Biochemist: The target is acylphosphatase from Bordetella parapertussis: MSDAHMETVHVIVKGKVQGVGYRHAAVRRAHMLGVTGWVQNLPDGTVEAVVQGTADQVDHMLEWLRRGPPAAQVRELASERSFEEKRYKHFAQL

The starting design is a 93-residue minibinder: SRDERFFRMGKEFYRQFEDLGEAGRLTEENVMDLLHRAVRALRAAGASNAEVVQVFRQFYRAYGRIMRQAPDADPEAVARTAEAMLRLIAEVA

Predicted starting complex, target first:
């Protein structure tokens, strides 16, 4: 389909976000929204993600990432447009 | 718009960064040469210090991600390059 309006956004999530099912829940939500990319725990306790989709898909995914699953406590989400040109076919837990 | 122009410039330099990564040539020399060329280009186009820093944060994060996945990476060389990148970011800020 048309990729003319695809966005790729890089995300860092801070808070109580590891060991709480965050990445697993993010994969399920991404599949429901049709978002591609990936999510990964970083050694500093944060979660890093790339979110790719239409503007609406990305907006909805970011909205969910700010909340997370019930056990998570998201204190901060930072996002910016990614320079990556890679096209993701799936949303992966890394 | 101004934001779109600087985004496109950052994207072009980022593509060059990815090319170096694919070639296994993300040496300190190549990384810092690329970043210095990007500073000069962005400033010549009128980018503020904050706009340059915003572009460089993406390079720094990408470097870390790529090198964490590189099987032959020398940890000390990676740390030195990352420190040099952070120093340049701080100098620009």
């Amino acid at each position: 389909m048309s990729d003319a309006h695809m966005e790729t956004v890089h995300v860092i999530v801070k808070g109580k976000v590891q060991g709480v099912g965050y990445r697993h829940a993010a994969v399920r939500r991404a599949h429901m929204l049709g978002v591609t990319g990936w999510v990964q725990n970083l050694p500093d306790g944060t979660v890093e993600a790339v979110v790719q989709g239409t503007a609406d898909q990305v907006d909805h995914m970011l909205e969910w990432l700010r909340r997370g699953p019930p056990a998570a406590q998201v204190r901060e989400l930072a996002s910016e447009r990614s320079f990556e040109e890679k096209r993701y076919k799936h949303f992966a837990q890394l | 718009s101004r934001d779109e122009r600087f985004f496109r410039m950052g994207k072009e330099f980022y593509r060059q960064f990815e090319d170096l990564g694919e070639a296994g040539r993300l040496t300190e020399e190549n990384v810092m040469d690329l970043l210095h060329r990007a500073v000069r280009a962005l400033r010549a186009a009128g980018a503020s210090n904050a706009e340059v820093v915003q572009v460089f944060r993406q390079f720094y994060r990408a470097y870390g991600r790529i090198m964490r996945q590189a099987p032959d990476a020398d940890p000390e060389a990676v740390a030195r390059t990352a420190e040099a990148m952070l120093r340049l970011i701080a100098e620009v800020a």

Where do they meet?

Structural biologist: Every structure and binding effect here is computed, not measured. The site spans a strand surface, including target His10, Ile12, Trp38 and Glu48, and the stretch from Glu80 to Glu85 that runs into a loop. Binder helices 1 and 3 gather around target Phe83, and helix 3 also crosses the strands.

Biochemist: The opening round changes binder Arg15 to Glu, in helix 1. What happens?

Structural biologist: Predicted binding is reduced. Arg15 only grazes target Glu85, but Glu puts a negative charge beside that carboxylate. Repulsion probably outweighs a new hydrogen bond from binder Arg61 to target His10. The starting design remains the parent, the design each round builds on.

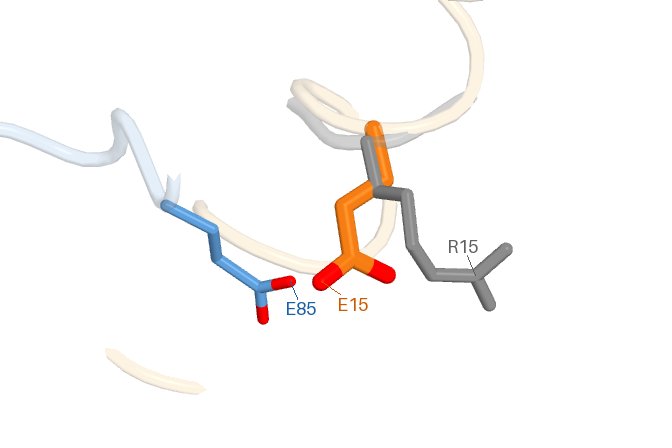
Arg15 to Glu near target Glu85, with the old side chain gray, the new one orange and target residues blue. Only one of the repeated predictions is pictured each time, with dashes for its possible hydrogen bonds; some don't hold up in repeat predictions, and the text doesn't count them.

Biochemist: What about Phe7 to Met, in the same helix?

Structural biologist: That brings a predicted gain and becomes the parent. Phe7 lies against target Arg81, Ser82 and Phe83; Met keeps Arg81 and Phe83. Binder Phe6 and Gln54 now reach Phe83 while Phe59 leaves it, Asp3 takes over from Glu4 in pairing with Arg81, and Arg68 loses its salt bridge to target Glu48. Flexible Met may let its neighbors settle better around the target's ring.

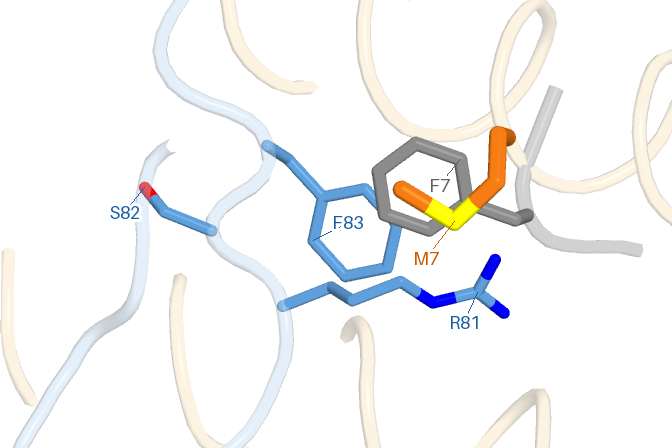
Phe7 to Met beside target Arg81, Ser82 and Phe83.

Biochemist: And Lys11 to Glu, a turn further along?

Structural biologist: It is predicted to impair binding, so Lys stays. Both side chains touch target Phe83 and Glu85, but Glu brings acid next to acid, the likely cost. Binder Asp3 also loses its salt bridge to target Arg81.

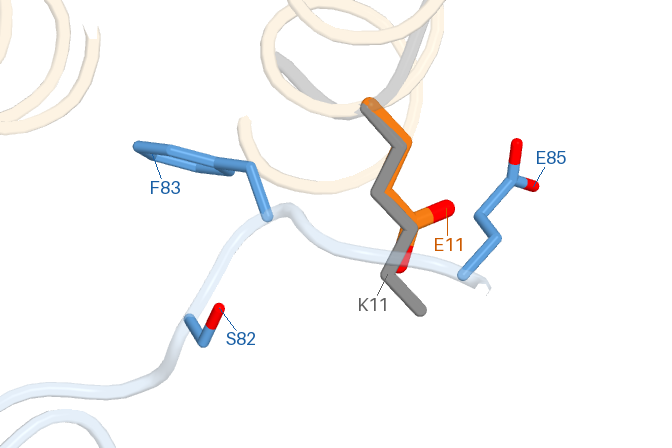
Lys11 to Glu with target Ser82, Phe83 and Glu85.

Biochemist: In helix 3, how do Arg61 to Tyr and Tyr63 to His fare together?

Structural biologist: Predicted binding is greatly improved, and both enter the parent. Arg61 rests on target His10 and Ile12; Tyr extends that coverage to Leu42 and Glu48, although binder Gln58 stops leaning on target Glu80. A broad ring plausibly suits this partly hydrophobic surface. Neither residue at 63 holds a contact with the target, but the pair is never separated, so Tyr61 cannot take sole credit.

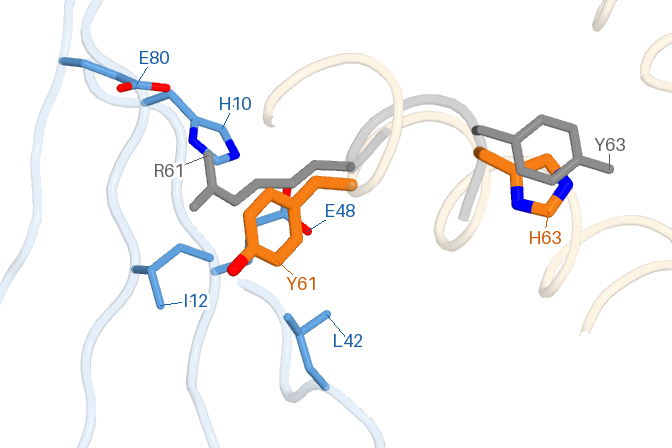
Arg61 to Tyr and Tyr63 to His, with target His10, Ile12, Leu42, Glu48 and Glu80.

Biochemist: Next come Phe6 to Asn, Tyr61 to Asp and Arg65 to Glu.

Structural biologist: The predicted loss is large, with no reliable placement of the binder, so the parent stands. There, Phe6 touches target Phe83, Tyr61 covers the strands, and Arg65 lies on target Trp38 while forming salt bridges to Glu48 and Glu84. Removing two rings and bringing acids toward Glu48 could each hurt.

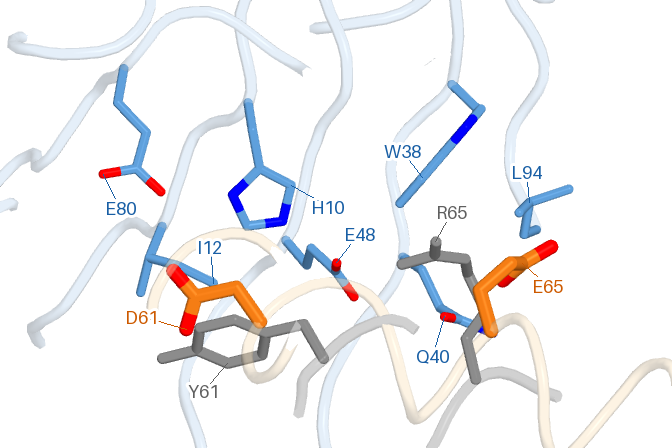
Arg65 to Glu and Tyr61 to Asp, laid onto the parent's pose, with target residues including His10, Ile12, Trp38 and Glu48.

Biochemist: What do Met7 to Tyr and Gln58 to Arg do?

Structural biologist: They are predicted to impair binding severely and are dropped. The complex is too uncertain to read new contacts. In the parent, Gln58 hydrogen-bonds to target Glu80 and the backbone of Arg81 and Phe83, a pattern the longer Arg may not reproduce. Tyr7 could also crowd the space Met fills.

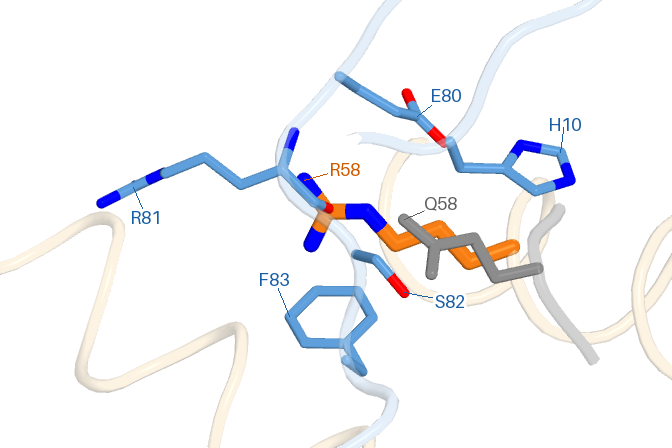
Gln58 to Arg, laid onto the parent's pose, with target His10 and Glu80 through Phe83.

Biochemist: How about Phe6 to Tyr, Glu18 to Phe and Arg65 to Lys?

Structural biologist: Predicted binding is reduced, and none is kept. Tyr6 still touches target Phe83, and Phe18 removes a charge near target Glu84 without making a lasting contact. Lys65 stays on target Trp38 but loses the salt bridges to Glu48 and Glu84, perhaps because it lacks arginine's broad guanidinium group. Binder Arg68 picks up Glu48, while Gln54 leaves Phe83. The blame cannot be divided.

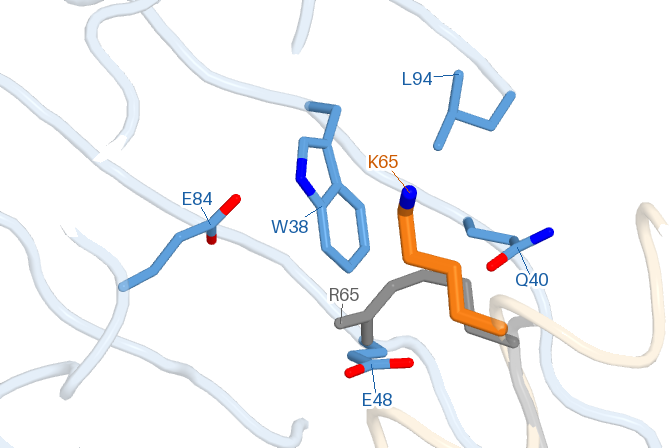
Arg65 to Lys with target Trp38, Gln40, Glu48, Glu84 and Leu94.

Biochemist: Take Val55 to Tyr alone, in helix 3.

Structural biologist: That gives a large predicted loss, so Val stays. Tyr still touches target Phe83, and binder Phe59 regains it, but Phe6 and Gln54 lose it and the Asp3 salt bridge to target Arg81 goes. The bulky ring seems to rearrange a pocket that small Val fits.

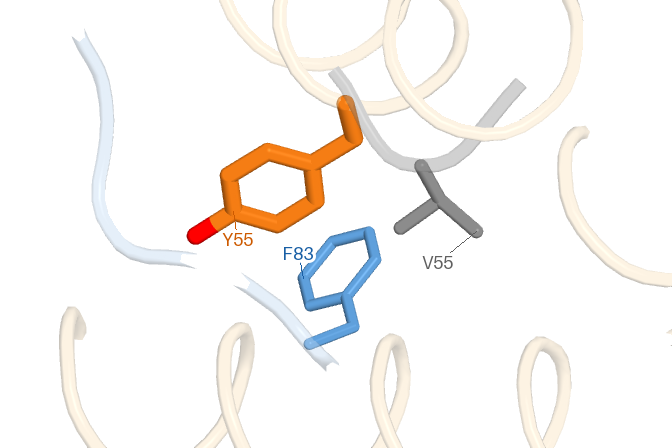
Val55 to Tyr beside target Phe83.

Biochemist: And Tyr14 to Asp, in helix 1?

Structural biologist: Predicted binding is sharply reduced, with no dependable docking, and Tyr is retained. Its ring lies against target Phe83 and Glu84. Asp would take away that surface and put a negative charge near Glu84, and both probably matter.

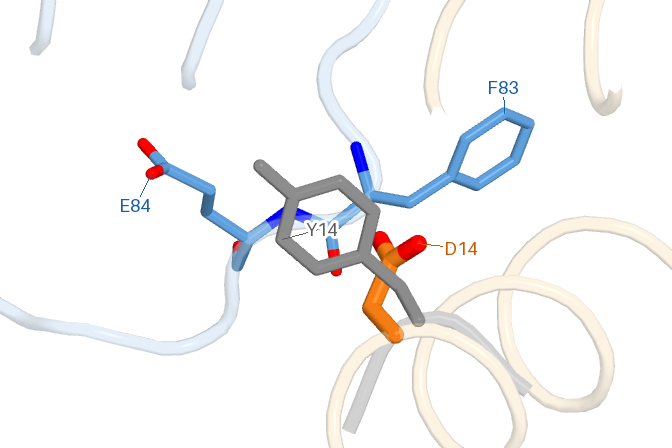
Tyr14 to Asp, laid onto the parent's pose, with target Phe83 and Glu84.

Biochemist: Now Lys11 to Arg, Tyr14 to Trp and Gln54 to Glu.

Structural biologist: The set is predicted to impair binding heavily and is discarded. The binder's position is unresolved, but all three parent residues touch target Phe83. Arg and Trp add bulk there, while Glu54 would sit by target Glu80 and lack the amide that can donate a hydrogen bond to the Arg81 backbone. Any could be responsible.

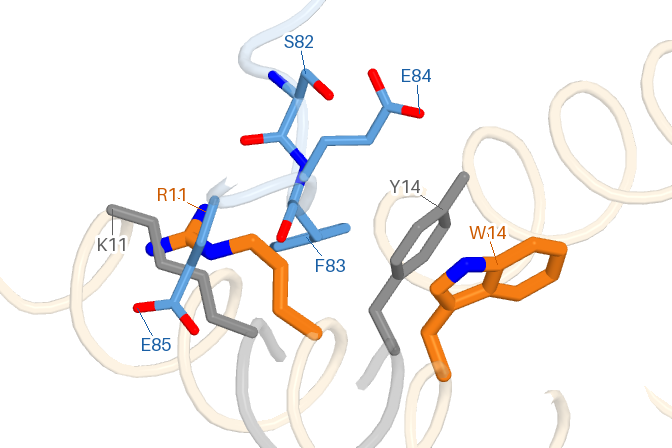
Lys11 to Arg and Tyr14 to Trp, laid onto the parent's pose, with target Ser82 through Glu85.

Biochemist: What follows from Arg15 to Asp, Tyr61 to Leu and Arg68 to Gly?

Structural biologist: A large predicted loss, without a trustworthy complex, so the parent holds. In it, Arg15 forms a salt bridge with target Glu85, and Arg68 hydrogen-bonds to target Gln40 and touches Pro43. Asp reverses the former's charge, Gly removes the latter's side chain and may loosen the helix, and Leu probably covers less of the strands than Tyr61.

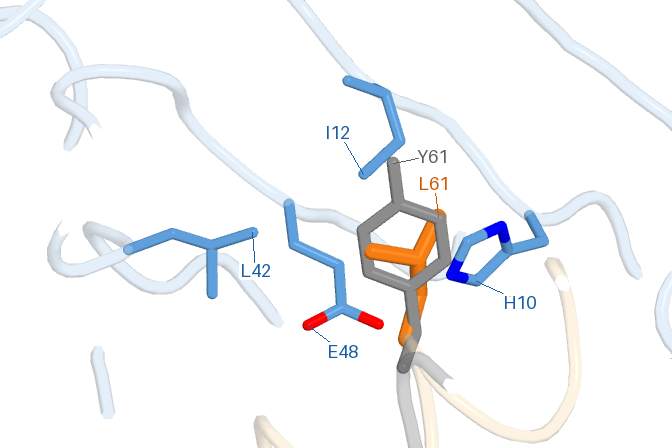
Tyr61 to Leu, laid onto the parent's pose, with target His10, Ile12, Leu42 and Glu48.

Biochemist: What about Tyr14 to Phe by itself?

Structural biologist: Predicted binding is reduced, and Tyr stays. Phe touches the same target residues, Phe83 and Glu84, so the contacts don't explain it. The hydroxyl appears useful, though no specific partner emerges.

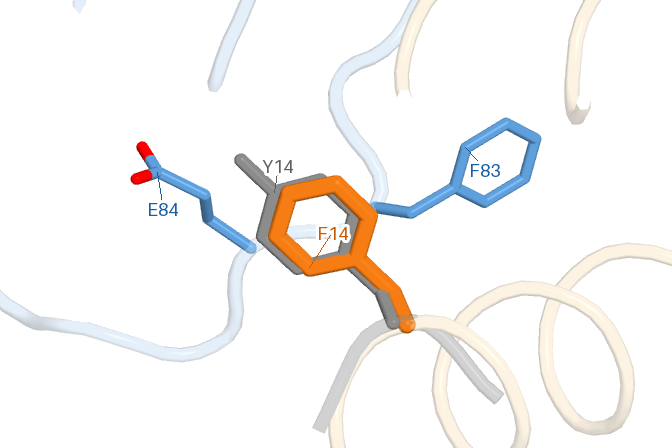
Tyr14 to Phe with target Phe83 and Glu84.

Biochemist: Consider Arg25 to Leu in a loop, with Gln54 to Asn and Phe56 to Leu in helix 3.

Structural biologist: Together they are predicted to improve binding, making a new parent. Asn54 keeps Gln's contacts with target Glu80 and Phe83 but trades the hydrogen bond to the Arg81 backbone for one to Glu80. Binder Arg57 and Gln58 lose their polar links to Glu80, and Gln58 leaves target Ser82. Positions 25 and 56 stay off the interface and might act through the fold. The source of the gain is unclear.

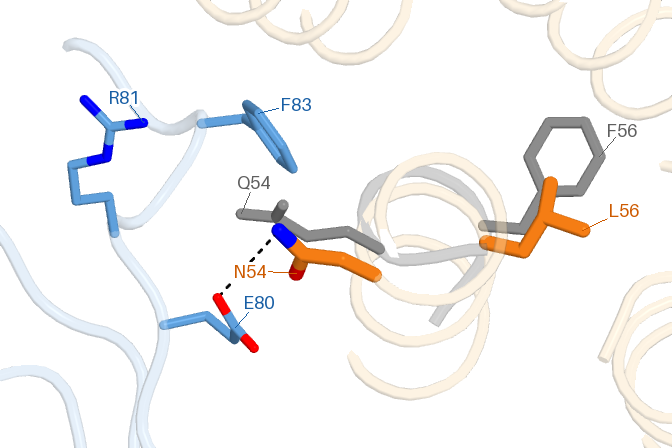
Gln54 to Asn and Phe56 to Leu, with target Glu80, Arg81 and Phe83.

Biochemist: And Tyr14 to Lys, Tyr61 to Met and Arg65 to Gln?

Structural biologist: Predicted binding is greatly reduced, no convincing arrangement appears, and none carries forward. Flexible chains replace the rings that meet target Phe83 and the strands, and neutral Gln cannot keep the salt bridge to target Glu48. Weakening both parts of the site is a plausible cause.

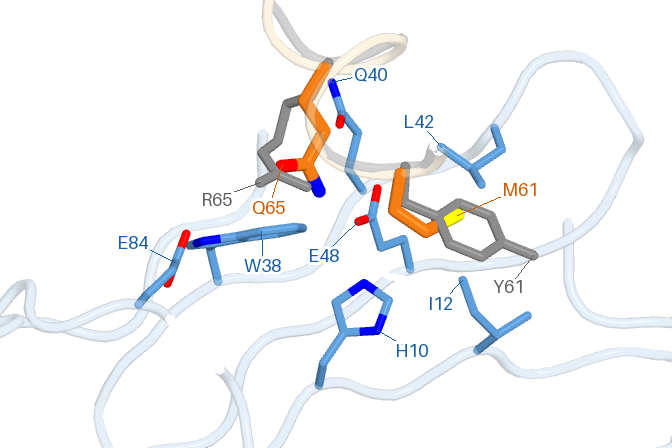
Tyr61 to Met and Arg65 to Gln, laid onto the parent's pose, with target residues including His10, Ile12, Trp38 and Glu48.

Biochemist: How do Asp19 to Arg, Ala41 to Glu and Arg87 to Ala fare, in helices 1, 2 and 4?

Structural biologist: Predicted binding is essentially unchanged, so the parent is kept. None of these positions engages the target before or after, which probably explains why the charge changes are tolerated.

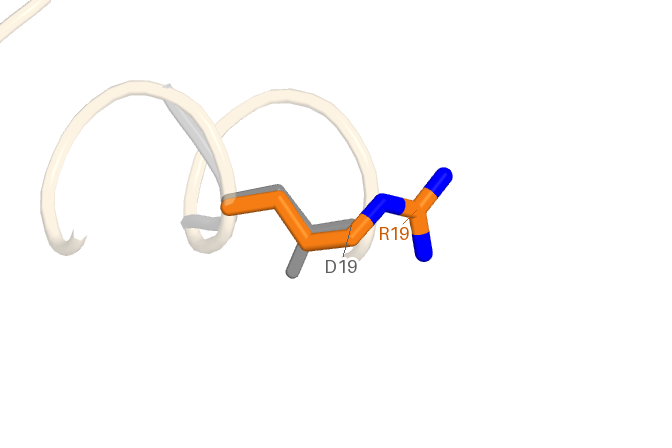
Asp19 to Arg, with no target residue near enough to be drawn.

Biochemist: Then Asp3 to Glu, Met7 to Arg and Asn54 to Tyr?

Structural biologist: They bring a large predicted loss and are left behind. Glu3 drops the salt bridge to target Arg81, and Arg7 keeps Met's contacts but sets a positive charge beside that same arginine. Tyr54 swaps the hydrogen bond to target Glu80 for one to the Arg81 backbone, and binder Arg68 leaves target Pro43. Poorer charge matching at Arg81 is a reasonable suspect.

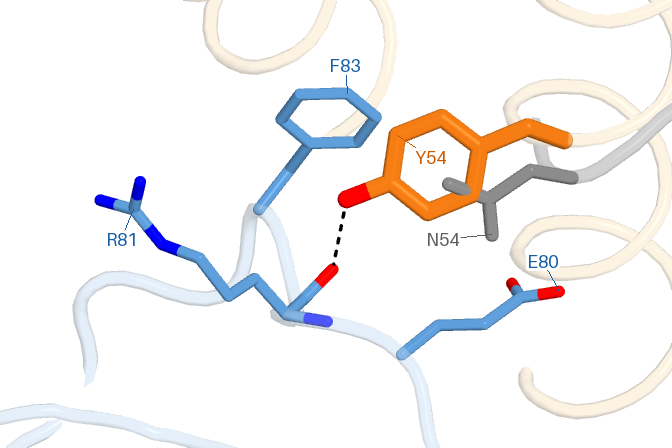
Asn54 to Tyr with target Glu80, Arg81 and Phe83.

Biochemist: What about Met7 to Phe, Val52 to Ile and Asn54 to Gln?

Structural biologist: These are predicted to impair binding, so the parent stays. Phe7 regains target Ser82, but binder Phe6 loses target Phe83 and Glu4 replaces Asp3 at target Arg81, echoing the starting design. Gln54 only brushes target Glu80, and Ile52, like Val, is off the interface. A new salt bridge from binder Lys11 to target Glu85 does not compensate. This fits the earlier preference for Met7 without isolating it.

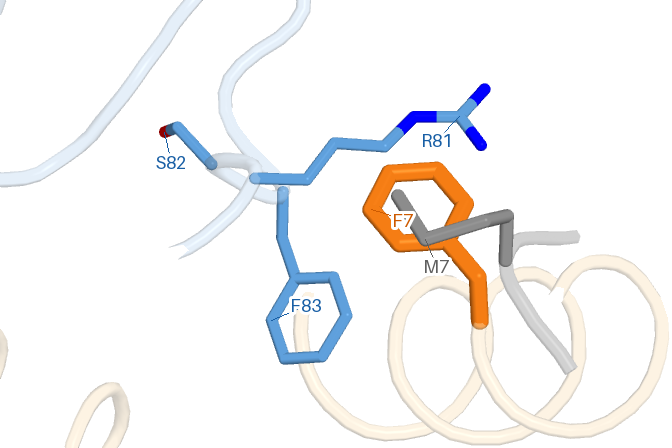
Met7 to Phe with target Arg81, Ser82 and Phe83.

Biochemist: And Tyr14 to Phe together with Gln58 to Asn?

Structural biologist: Predicted binding is greatly reduced, and neither is adopted. The contacts offer little explanation: Phe14 keeps target Phe83 and Glu84, Asn58 keeps the backbone hydrogen bonds, and binder Asn54 and Arg57 even gain polar links. Phe14 alone costs less on an earlier parent, hinting that the shorter Asn58 adds strain.

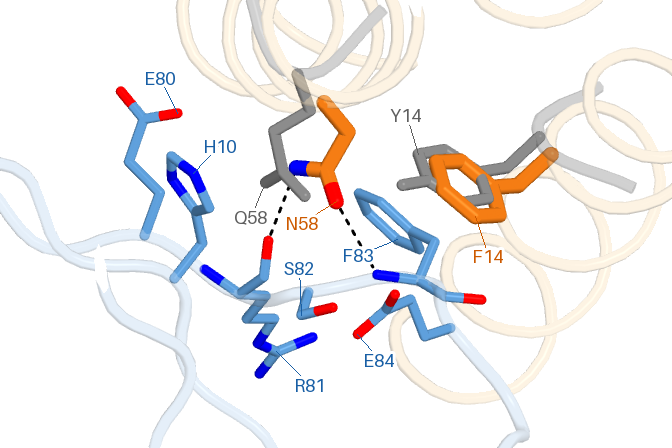
Gln58 to Asn and Tyr14 to Phe, with target His10 and Glu80 through Glu84.

Biochemist: Which design comes out best overall?

Structural biologist: The current parent, which carries Phe7 to Met, Arg25 to Leu, Gln54 to Asn, Phe56 to Leu, Arg61 to Tyr and Tyr63 to His. Its interface is confidently modelled, and predicted binding is greatly improved over the start. Its sequence is: SRDERFMRMGKEFYRQFEDLGEAGLLTEENVMDLLHRAVRALRAAGASNAEVVNVLRQFYYAHGRIMRQAPDADPEAVARTAEAMLRLIAEVA

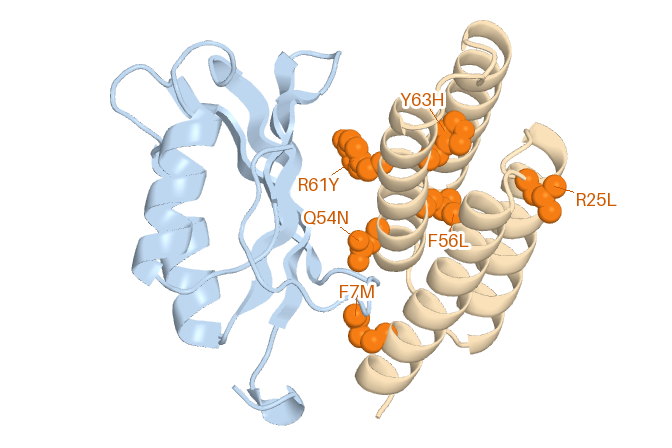
The final complex, with the target pale blue, the binder pale orange and side chains that differ from the start as orange spheres.

Biochemist: So what does this target want from a binder?

Structural biologist: The predictions favor a close-fitting pocket for target Phe83, lined by binder Phe6, Lys11, flexible Met7, small Val55 and Tyr14 with its hydroxyl. Alongside it, Gln58 hydrogen-bonds to the target backbone and Asn54 to target Glu80. On the strands, they favor a broad ring at 61 over target His10, Ile12 and Leu42, with Arg65 at Trp38 and Glu48, and Arg68 at Gln40 and Pro43. Support for positions 6, 54, 58, 61, 65 and 68 comes only from contacts and combined replacements.

They also favor complementary charges: binder Asp3 by target Arg81, and Lys11 and Arg15 by target Glu85. They disfavor acids at 11, 14 and 15, a bulky ring at 55 and, less certainly, a positive charge at 7 or acids facing target Glu48.